The binder covered a mostly helical surface of a STAS domain-containing protein from Leptospira, where leucine and methionine side chains lay beside charged and polar ones.

Target sequence: MQELPYEIEQEKVNGTVIVQIKGRMESGPLDKITQTILDEMIAPDRKFLVLDFSELRYISSLGIRMILDVKMSLQKKSKEVALVGVSSSISQVFHLLGLSGAFQFYDSRQDALKYYEENSKK

Starting 92-residue minibinder: PDFEALLAKVDKYVPNAPEEIRKAYQEIKAEIQAGNYTKELLYKIDVLLESLQKQVNDYEGKGENPKYVAEAKAMIKALQPISRDLYKILMQ

Modelled complex:
């Protein structure tokens, strides 16, 4: 039986890409998450990514490093990444790695989308 | 970055750590001293940090071995800037 420990859902809202990851981002293969994000964000008019962690139960240090690598890659292309719905337990892993200040965090998709809506008219 | 000063802080407490921690740290130290700054090294440091944090959580939950708990926390504190600075080198 083949079973990924996570599920990926994606949608677009007014040019913002939302990728929600559910379950566990363990130290196994995370390539599907990376590829999904990069494929969705390749178009030049896609400037904003929301990573929704509200149903993420676990993330390894490798998972956090992968997300940081994606953020840096997008940043080089003038694209922004926000994390939403990060639980206190997952926030502790960001803190352990010294990365609490490396990301923009919002409580909800709506907060991140509101920020991007206001800044997309520049 | 001053890796030698930070490694010296970890060296102080490593002899009292379990074998798993000692072995993992010695591999990391050797790679840092050889200048082998790779993503694999960064991952090894992150795994060591997670292992130390798990030990801290386990011992504190049982109210056991407070001296080692304090030493493990000190090792975490010294390893965190190494992890941060290595990431900066790799991402230049």
């Amino acid at each position: 039986m083949q079973e990924l420990p996570y599920e990926i859902e994606q949608e677009k809202v007014n040019g913002t890409v939302i990728v929600q990851i559910k379950g566990r981002m363990e130290s196994g293969p995370l390539d599907k998450i990376t590829q999904t994000i990069l494929d969705e964000m390749i178009a030049p008019d896609r400037k904003f990514l929301v990573l929704d962690f509200s149903e993420l139960r676990y993330i390894s240090s490798l998972g956090i490093r992968m997300i940081l690598d994606v953020k840096m890659s997008l940043q080089k292309k003038s694209k922004e990444v926000a994390l939403v719905g990060v639980s206190s337990s997952i926030s502790q892993v960001f803190h352990l790695l010294g990365l609490s200040g490396a990301f923009q965090f919002y409580d909800s998709r709506q907060d991140a989308l509101k920020y991007y809506e206001e800044n997309s008219k520049k | 970055p001053d890796f030698e000063a930070l490694l010296a802080k970890v060296d102080k407490y490593v002899p009292n750590a379990p074998e798993e921690i000692r072995k993992a740290y010695q591999e990391i130290k050797a790679e840092i001293q050889a200048g082998n700054y790779t993503k694999e090294l960064l991952y090894k440091i992150d795994v060591l940090l997670e292992s130390l944090q798990k030990q801290v959580n386990d011992y504190e939950g049982k109210g056991e071995n407070p001296k080692y708990v304090a030493e493990a926390k000190a090792m975490i504190k010294a390893l965190q800037p190494i992890s941060r600075d290595l990431y900066k080198i790799l991402m230049q």

Binder helices 3 and 4 faced this surface, which comprised a helical stretch bearing target S61, L62, R65, L68, D69 and M72, and a second patch where H95, L96 and L97 led into a loop at G98. All structures were computed, and every statement about binding came from a predicted assessment of the interface, with nothing measured. Each candidate added one mutation to the current lead, initially the starting design, and was compared with it.

## Candidate 1: E50V

With E50V in helix 3, predicted affinity increased. The glutamate had rested against target S61 and hydrogen-bonded to its backbone, whereas valine only grazed target L96. Binder Y43 also lost its hydrogen bond to target S27. These contacts did not explain the gain, although removing a charge from the interface may have lowered the cost of shedding water. E50V was carried forward.

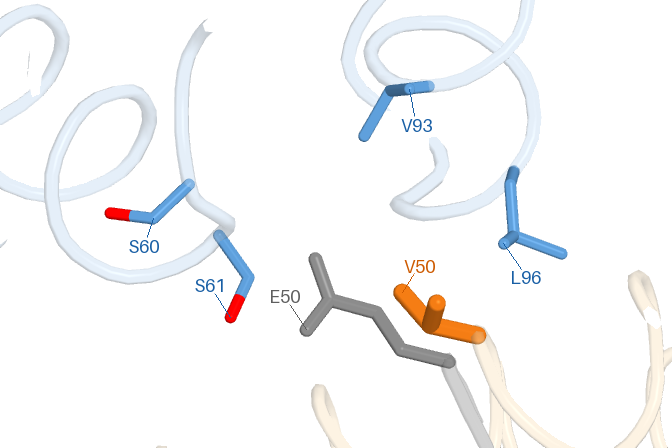
E50V, with the old side chain in gray, the new one in orange, and target S60, S61, V93 and L96 in blue. In every panel, a dashed line is a polar contact in that particular model; the text counts only contacts that most of the models share.

## Candidate 2: L49Q

The predicted effect of L49Q in helix 3 was positive. Glutamine preserved the leucine's contact with target L96 and added a hydrogen bond to that residue's backbone. Binder Q80 gained contacts with target L97 and G98, while binder S83 lost its hydrogen bond to target R65. The amide probably suited a site where polar backbone lay beside a nonpolar side chain. L49Q joined the current lead.

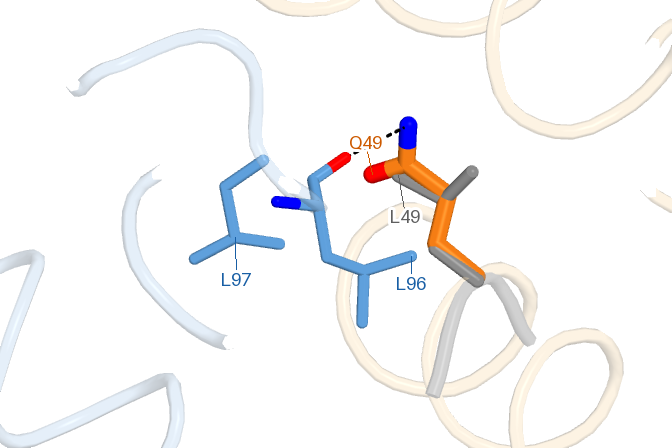
L49Q beside target L96 and L97.

## Candidate 3: Q49I

Predicted affinity fell sharply with Q49I. Isoleucine still touched target L96 but could not hydrogen-bond to its backbone. Binder I76 lost contact with target L96, and binder Q80 lost both its bond to the backbone of target H95 and its contact with target L97, although binder S83 regained its bond to target R65. Q49, which may have steadied this whole cluster, was retained.

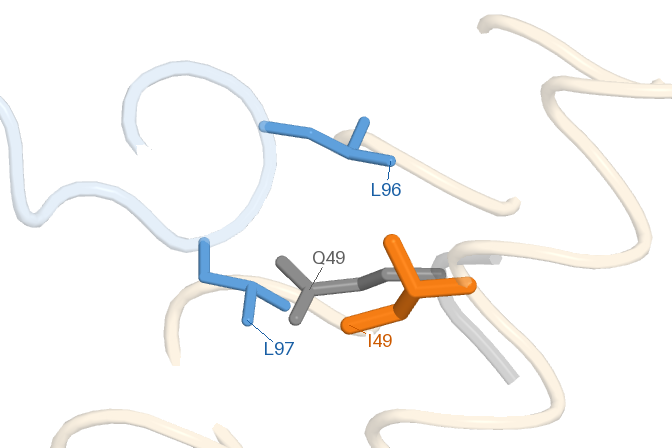
Q49I next to target L96 and L97.

## Candidate 4: V47D

V47D, in helix 3, was expected to help. Valine had made no consistent contact with the target, and aspartate only brushed target S61. A polar side chain may have suited this peripheral site better than a nonpolar one, but so faint a contact left the cause uncertain. The current lead now carried E50V, L49Q and V47D.

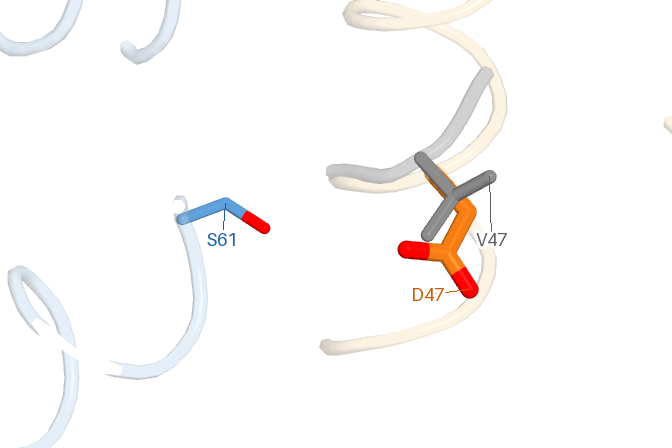
V47D near target S61.

## Candidate 5: I76L

I76L in helix 4 produced a large decrease in predicted affinity. Both isomers lay against target L96, so the contacts offered no explanation. Isoleucine branches closer to the backbone than leucine, and that shape may have fitted the available space better. The mutation was dropped.

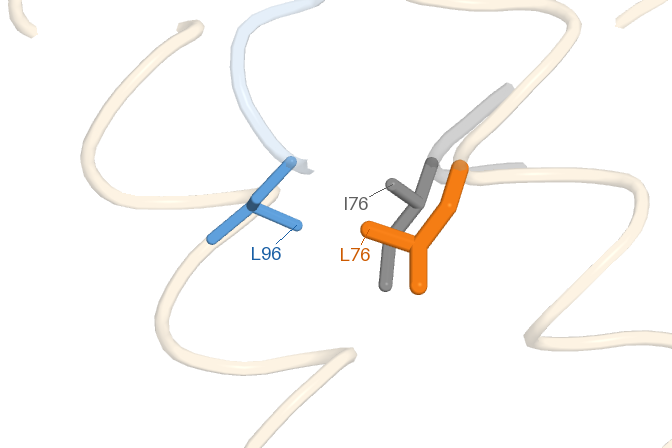
I76L against target L96.

## Candidate 6: I76F

The predicted effect of I76F was strongly negative. Phenylalanine reached target L97 as well as the original partner, L96, but the binder adopted a different placement on the target. The ring was plausibly too bulky for the earlier arrangement, and the current lead kept I76.

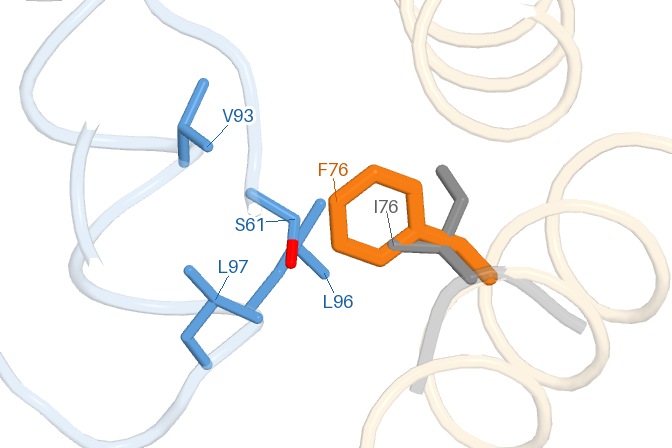
I76F with target S61, V93, L96 and L97, the old binder superimposed on the new pose.

## Candidate 7: L42I

L42I in helix 3 left predicted affinity essentially unchanged. Isoleucine lay against target R65 just as leucine had, suggesting that either could cover the nonpolar part of the arginine side chain. The mutation was not adopted.

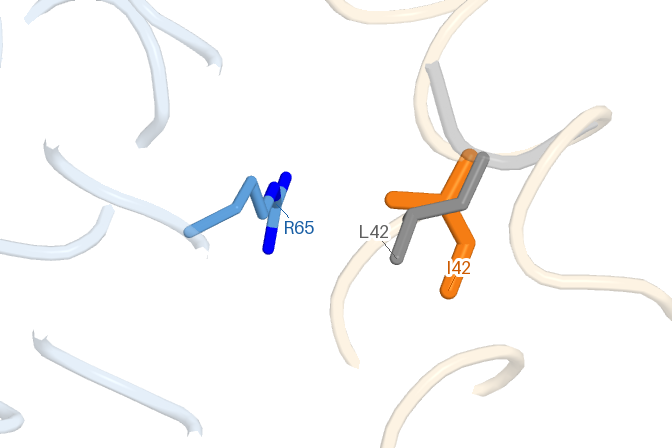
L42I alongside target R65.

## Candidate 8: K39E

K39E in helix 3 was expected to hurt considerably. The lysine's salt bridge to target D69 disappeared, and glutamate only skimmed target S27, G28 and L62. The binder shifted, its L42 and Y43 leaving target R65 and meeting target L62 and S27, respectively. Replacing an attraction to D69 with a repulsion probably drove the movement. K39 stayed.

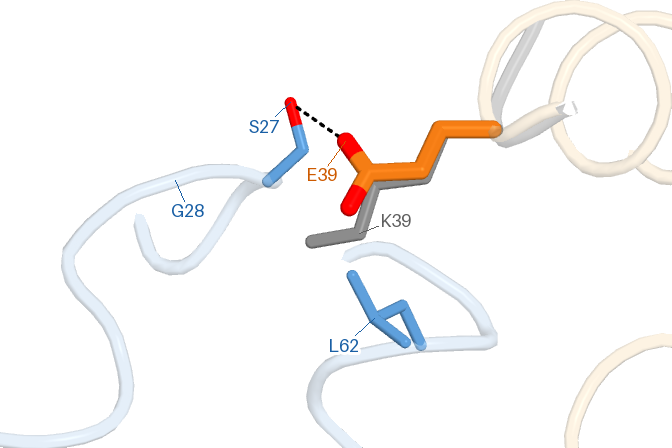
K39E with target S27, G28 and L62, the old binder overlaid on the new pose.

## Candidate 9: D46A

Predicted affinity decreased with D46A in helix 3. Alanine kept the contact with target L97 but gave up the salt bridge to target R65. The binder moved, its D47 pairing with R65 instead and its Y43 trading target L62 for L68 and D69. Binder L42 and Q80 lost contact with target R65 and L97, respectively. The replacement bridge apparently compensated only in part, and D46 was kept.

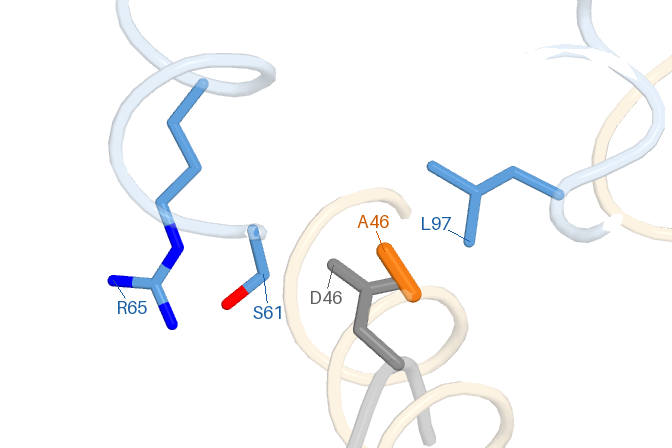
D46A among target S61, R65 and L97.

## Candidate 10: K77E

The predicted effect of K77E in helix 4 was neutral. Neither lysine nor glutamate engaged the target consistently, which probably explained why a charge reversal was tolerated here. The current lead was unchanged.

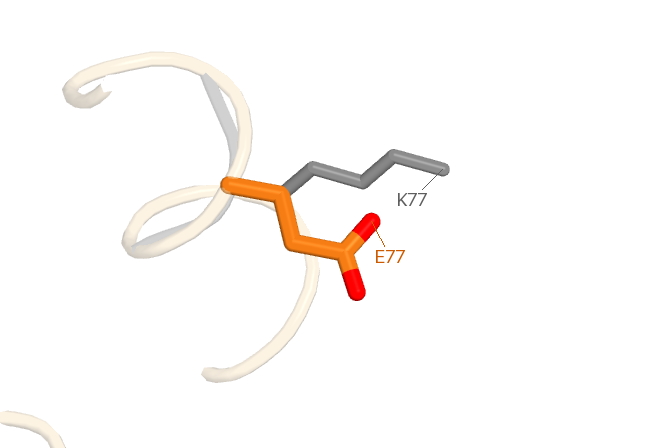
K77E, with no target residue near enough to be drawn.

## Candidate 11: L42R

With L42R, predicted affinity fell steeply. Leucine had rested on target R65, but the variant could not be placed reliably, so its contacts were unknown. A longer, positively charged side chain beside the target arginine was a likely source of repulsion. L42 was retained.

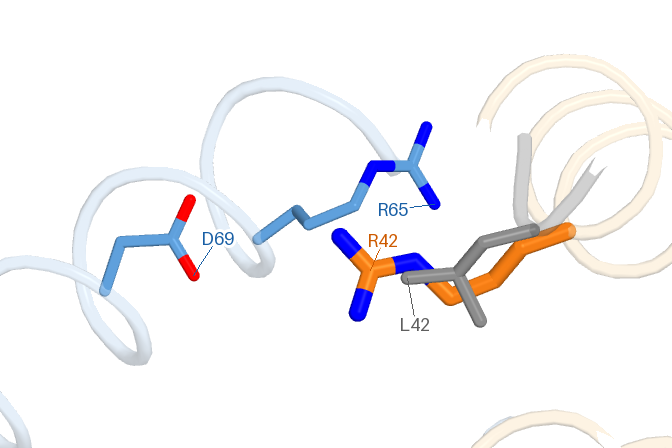
L42R near target R65 and D69.

## Candidate 12: V50H

V50H greatly decreased predicted affinity. Valine had made only glancing contact with target S61 and L96, and histidine yielded no dependable model of the complex. Since valine also outperformed glutamate, this position seemed to favor a small nonpolar residue over larger polar ones. V50 remained.

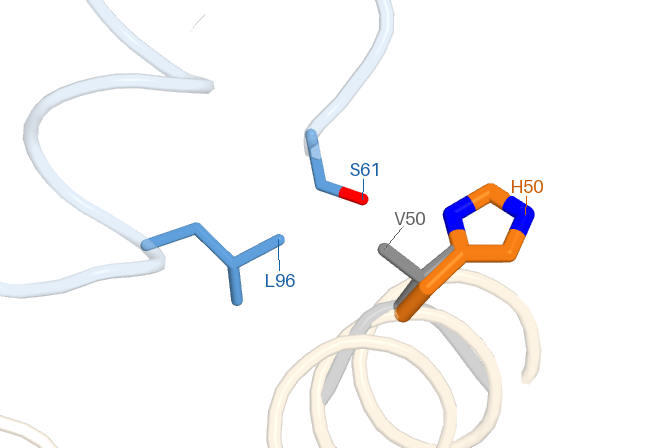
V50H with target S61 and L96, the variant overlaid on the earlier design's pose.

## Candidate 13: I76K

A large fall in predicted affinity followed the binder mutation I76K. Isoleucine had leaned on target L96, whereas the position of the lysine variant on the target was uncertain. A charge would be poorly accommodated against leucine, though the earlier nonpolar substitutions suggested that shape mattered too. The mutation was discarded.

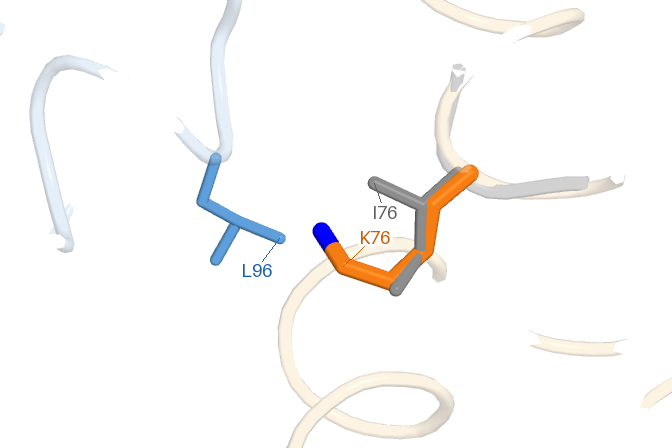
I76K beside target L96, the variant superimposed on the earlier design's pose.

## Candidate 14: Y87L

Y87L in helix 4 had a strongly negative predicted effect. Tyrosine had covered target L68 and M72 while hydrogen-bonding to target D69, and with leucine no reliable binding arrangement emerged. The shorter side chain, lacking both ring and hydroxyl, probably could not span these partners. Y87 was kept.

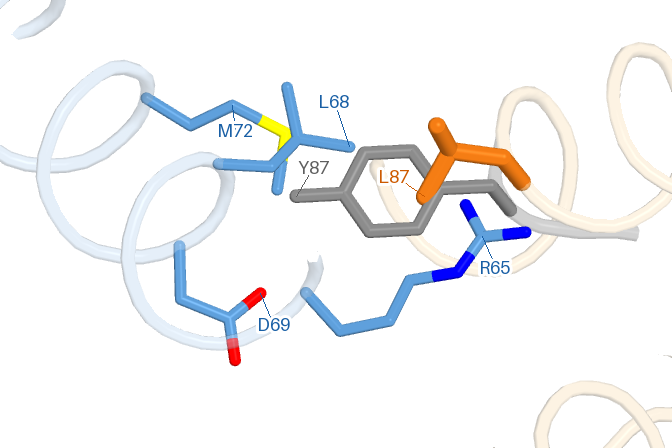
Y87L facing target R65, L68, D69 and M72.

## Candidate 15: D46E

Predicted affinity decreased sharply with D46E. Glutamate kept the salt bridge to target R65 and the contact with target L97, yet the binder shifted. Its L42, Y43 and Q80 lost contact with target R65, L62 and L97, respectively, while its K39, Y43 and D47 gained interactions with target M72, D69 and R65. The extra methylene group may have preserved the charge pair at the expense of the surrounding fit. D46 stayed.

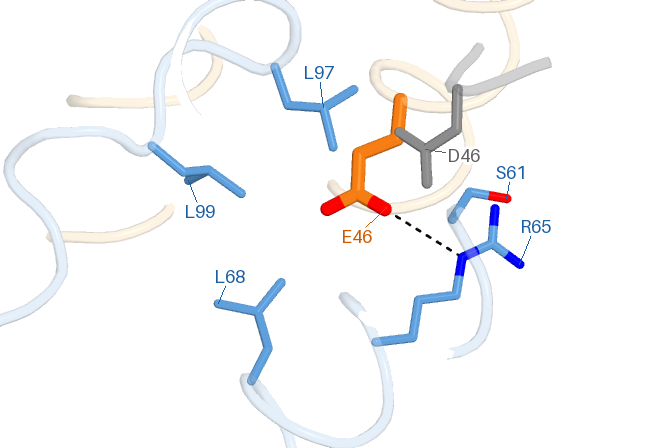
D46E among target S61, R65, L68, L97 and L99.

## Candidate 16: Y87I

Y87I was expected to hurt severely. The variant could not be positioned with confidence, so nothing could be seen to replace the tyrosine's interactions with target L68, M72 and D69. As with leucine, hydrophobicity alone appeared insufficient, and the mutation was dropped.

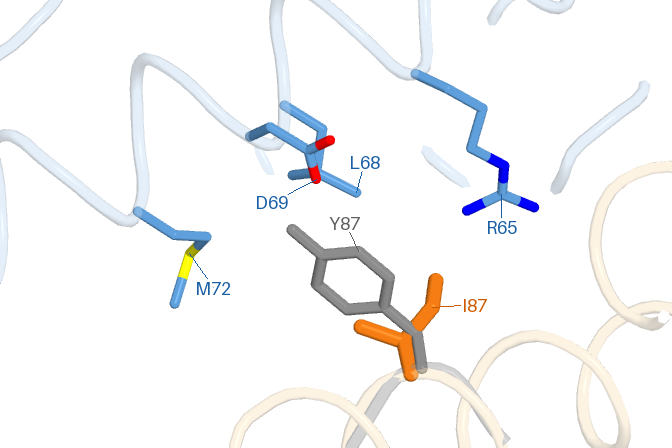
Y87I with target R65, L68, D69 and M72, the variant overlaid on the earlier design's pose.

## Candidate 17: Y87W

With Y87W, predicted affinity fell. Tryptophan maintained contact with target L68 and M72 but made no hydrogen bond to target D69. Its broad ring may have made the loss milder than with the aliphatic residues, but the current lead retained tyrosine.

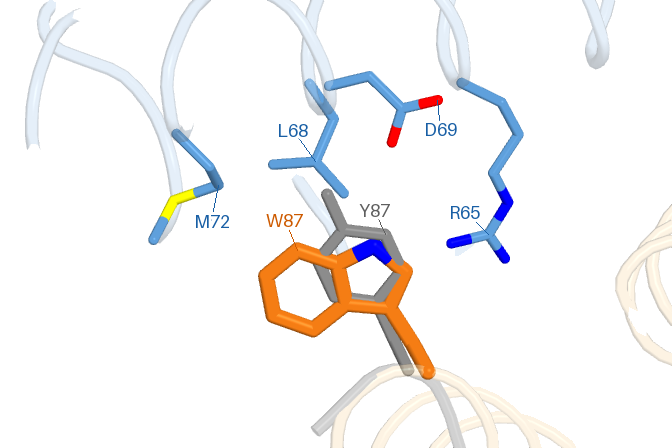
Y87W beside target R65, L68, D69 and M72.

## Candidate 18: Y87F

Y87F caused a large decrease in predicted affinity. Phenylalanine still lay against target L68 and M72, but the hydrogen bond to target D69 was gone. Because only the hydroxyl had been removed, this pointed to that bond as a major contribution, one that the larger surface of tryptophan may have partly offset. Y87 again remained.

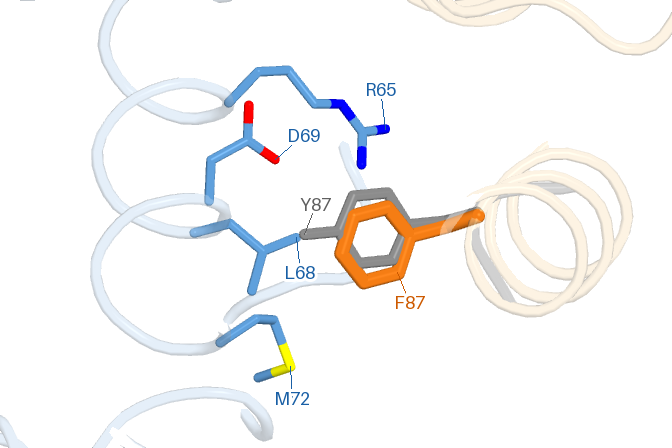
Y87F next to target R65, L68, D69 and M72.

## Candidate 19: Y43H

Predicted affinity held about steady with Y43H in helix 3. Tyrosine had touched target L62 and R65, while histidine reached only L62. A smaller ring seemed adequate and the R65 contact dispensable, but the mutation was not carried forward.

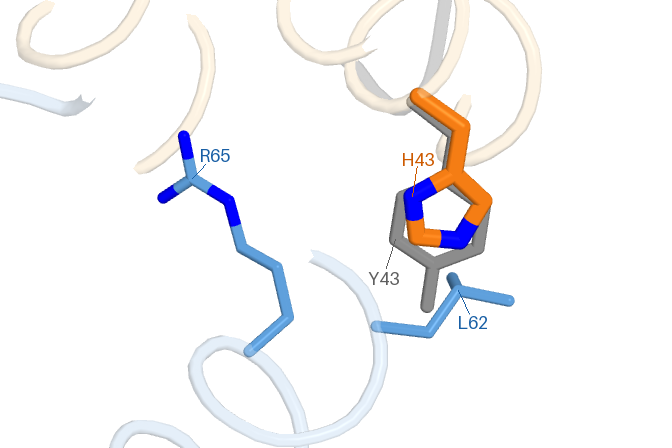
Y43H near target L62 and R65.

## Final design and the target's preferences

The best design overall was candidate 4, which combined V47D, L49Q and E50V. Its predicted affinity was far higher than that of the starting design, and its interface was modelled with confidence.

Final sequence: PDFEALLAKVDKYVPNAPEEIRKAYQEIKAEIQAGNYTKELLYKIDDLQVSLQKQVNDYEGKGENPKYVAEAKAMIKALQPISRDLYKILMQ

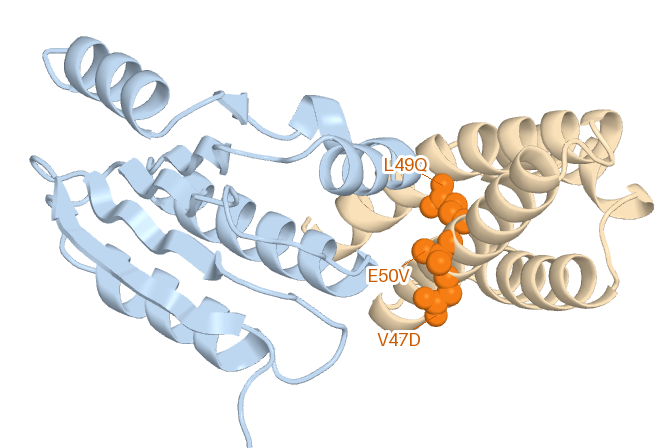
The final complex, with the target in pale blue, the binder in pale orange and the side chains that differ from the start as orange spheres.

Along the target's charged helix, the predictions favored complementary partners: lysine at binder position 39 for target D69, the short acid aspartate at 46 for target R65, and tyrosine at 87, with its ring on target L68 and M72 and its hydroxyl bonded to D69. Binder position 42 accepted leucine or isoleucine, and position 43 tyrosine or histidine.

Around target L96, they favored isoleucine at binder position 76 and a glutamine at 49 that could bond to the target backbone. Binder Q53 and Q80 also contacted this patch, Q80 through further hydrogen bonds to the backbone, but neither was varied. At the margin near target S61, the preferred binder residues were a small valine at 50 and a polar aspartate at 47.

The predictions disfavored like charges facing target D69 or R65, larger polar residues at binder position 50, and the loss of hydrogen bonding at 49 or 87. Even the conservative mutations I76L, D46E and Y87F carried large predicted penalties, suggesting that side-chain branching, length and a single polar group all mattered on this surface.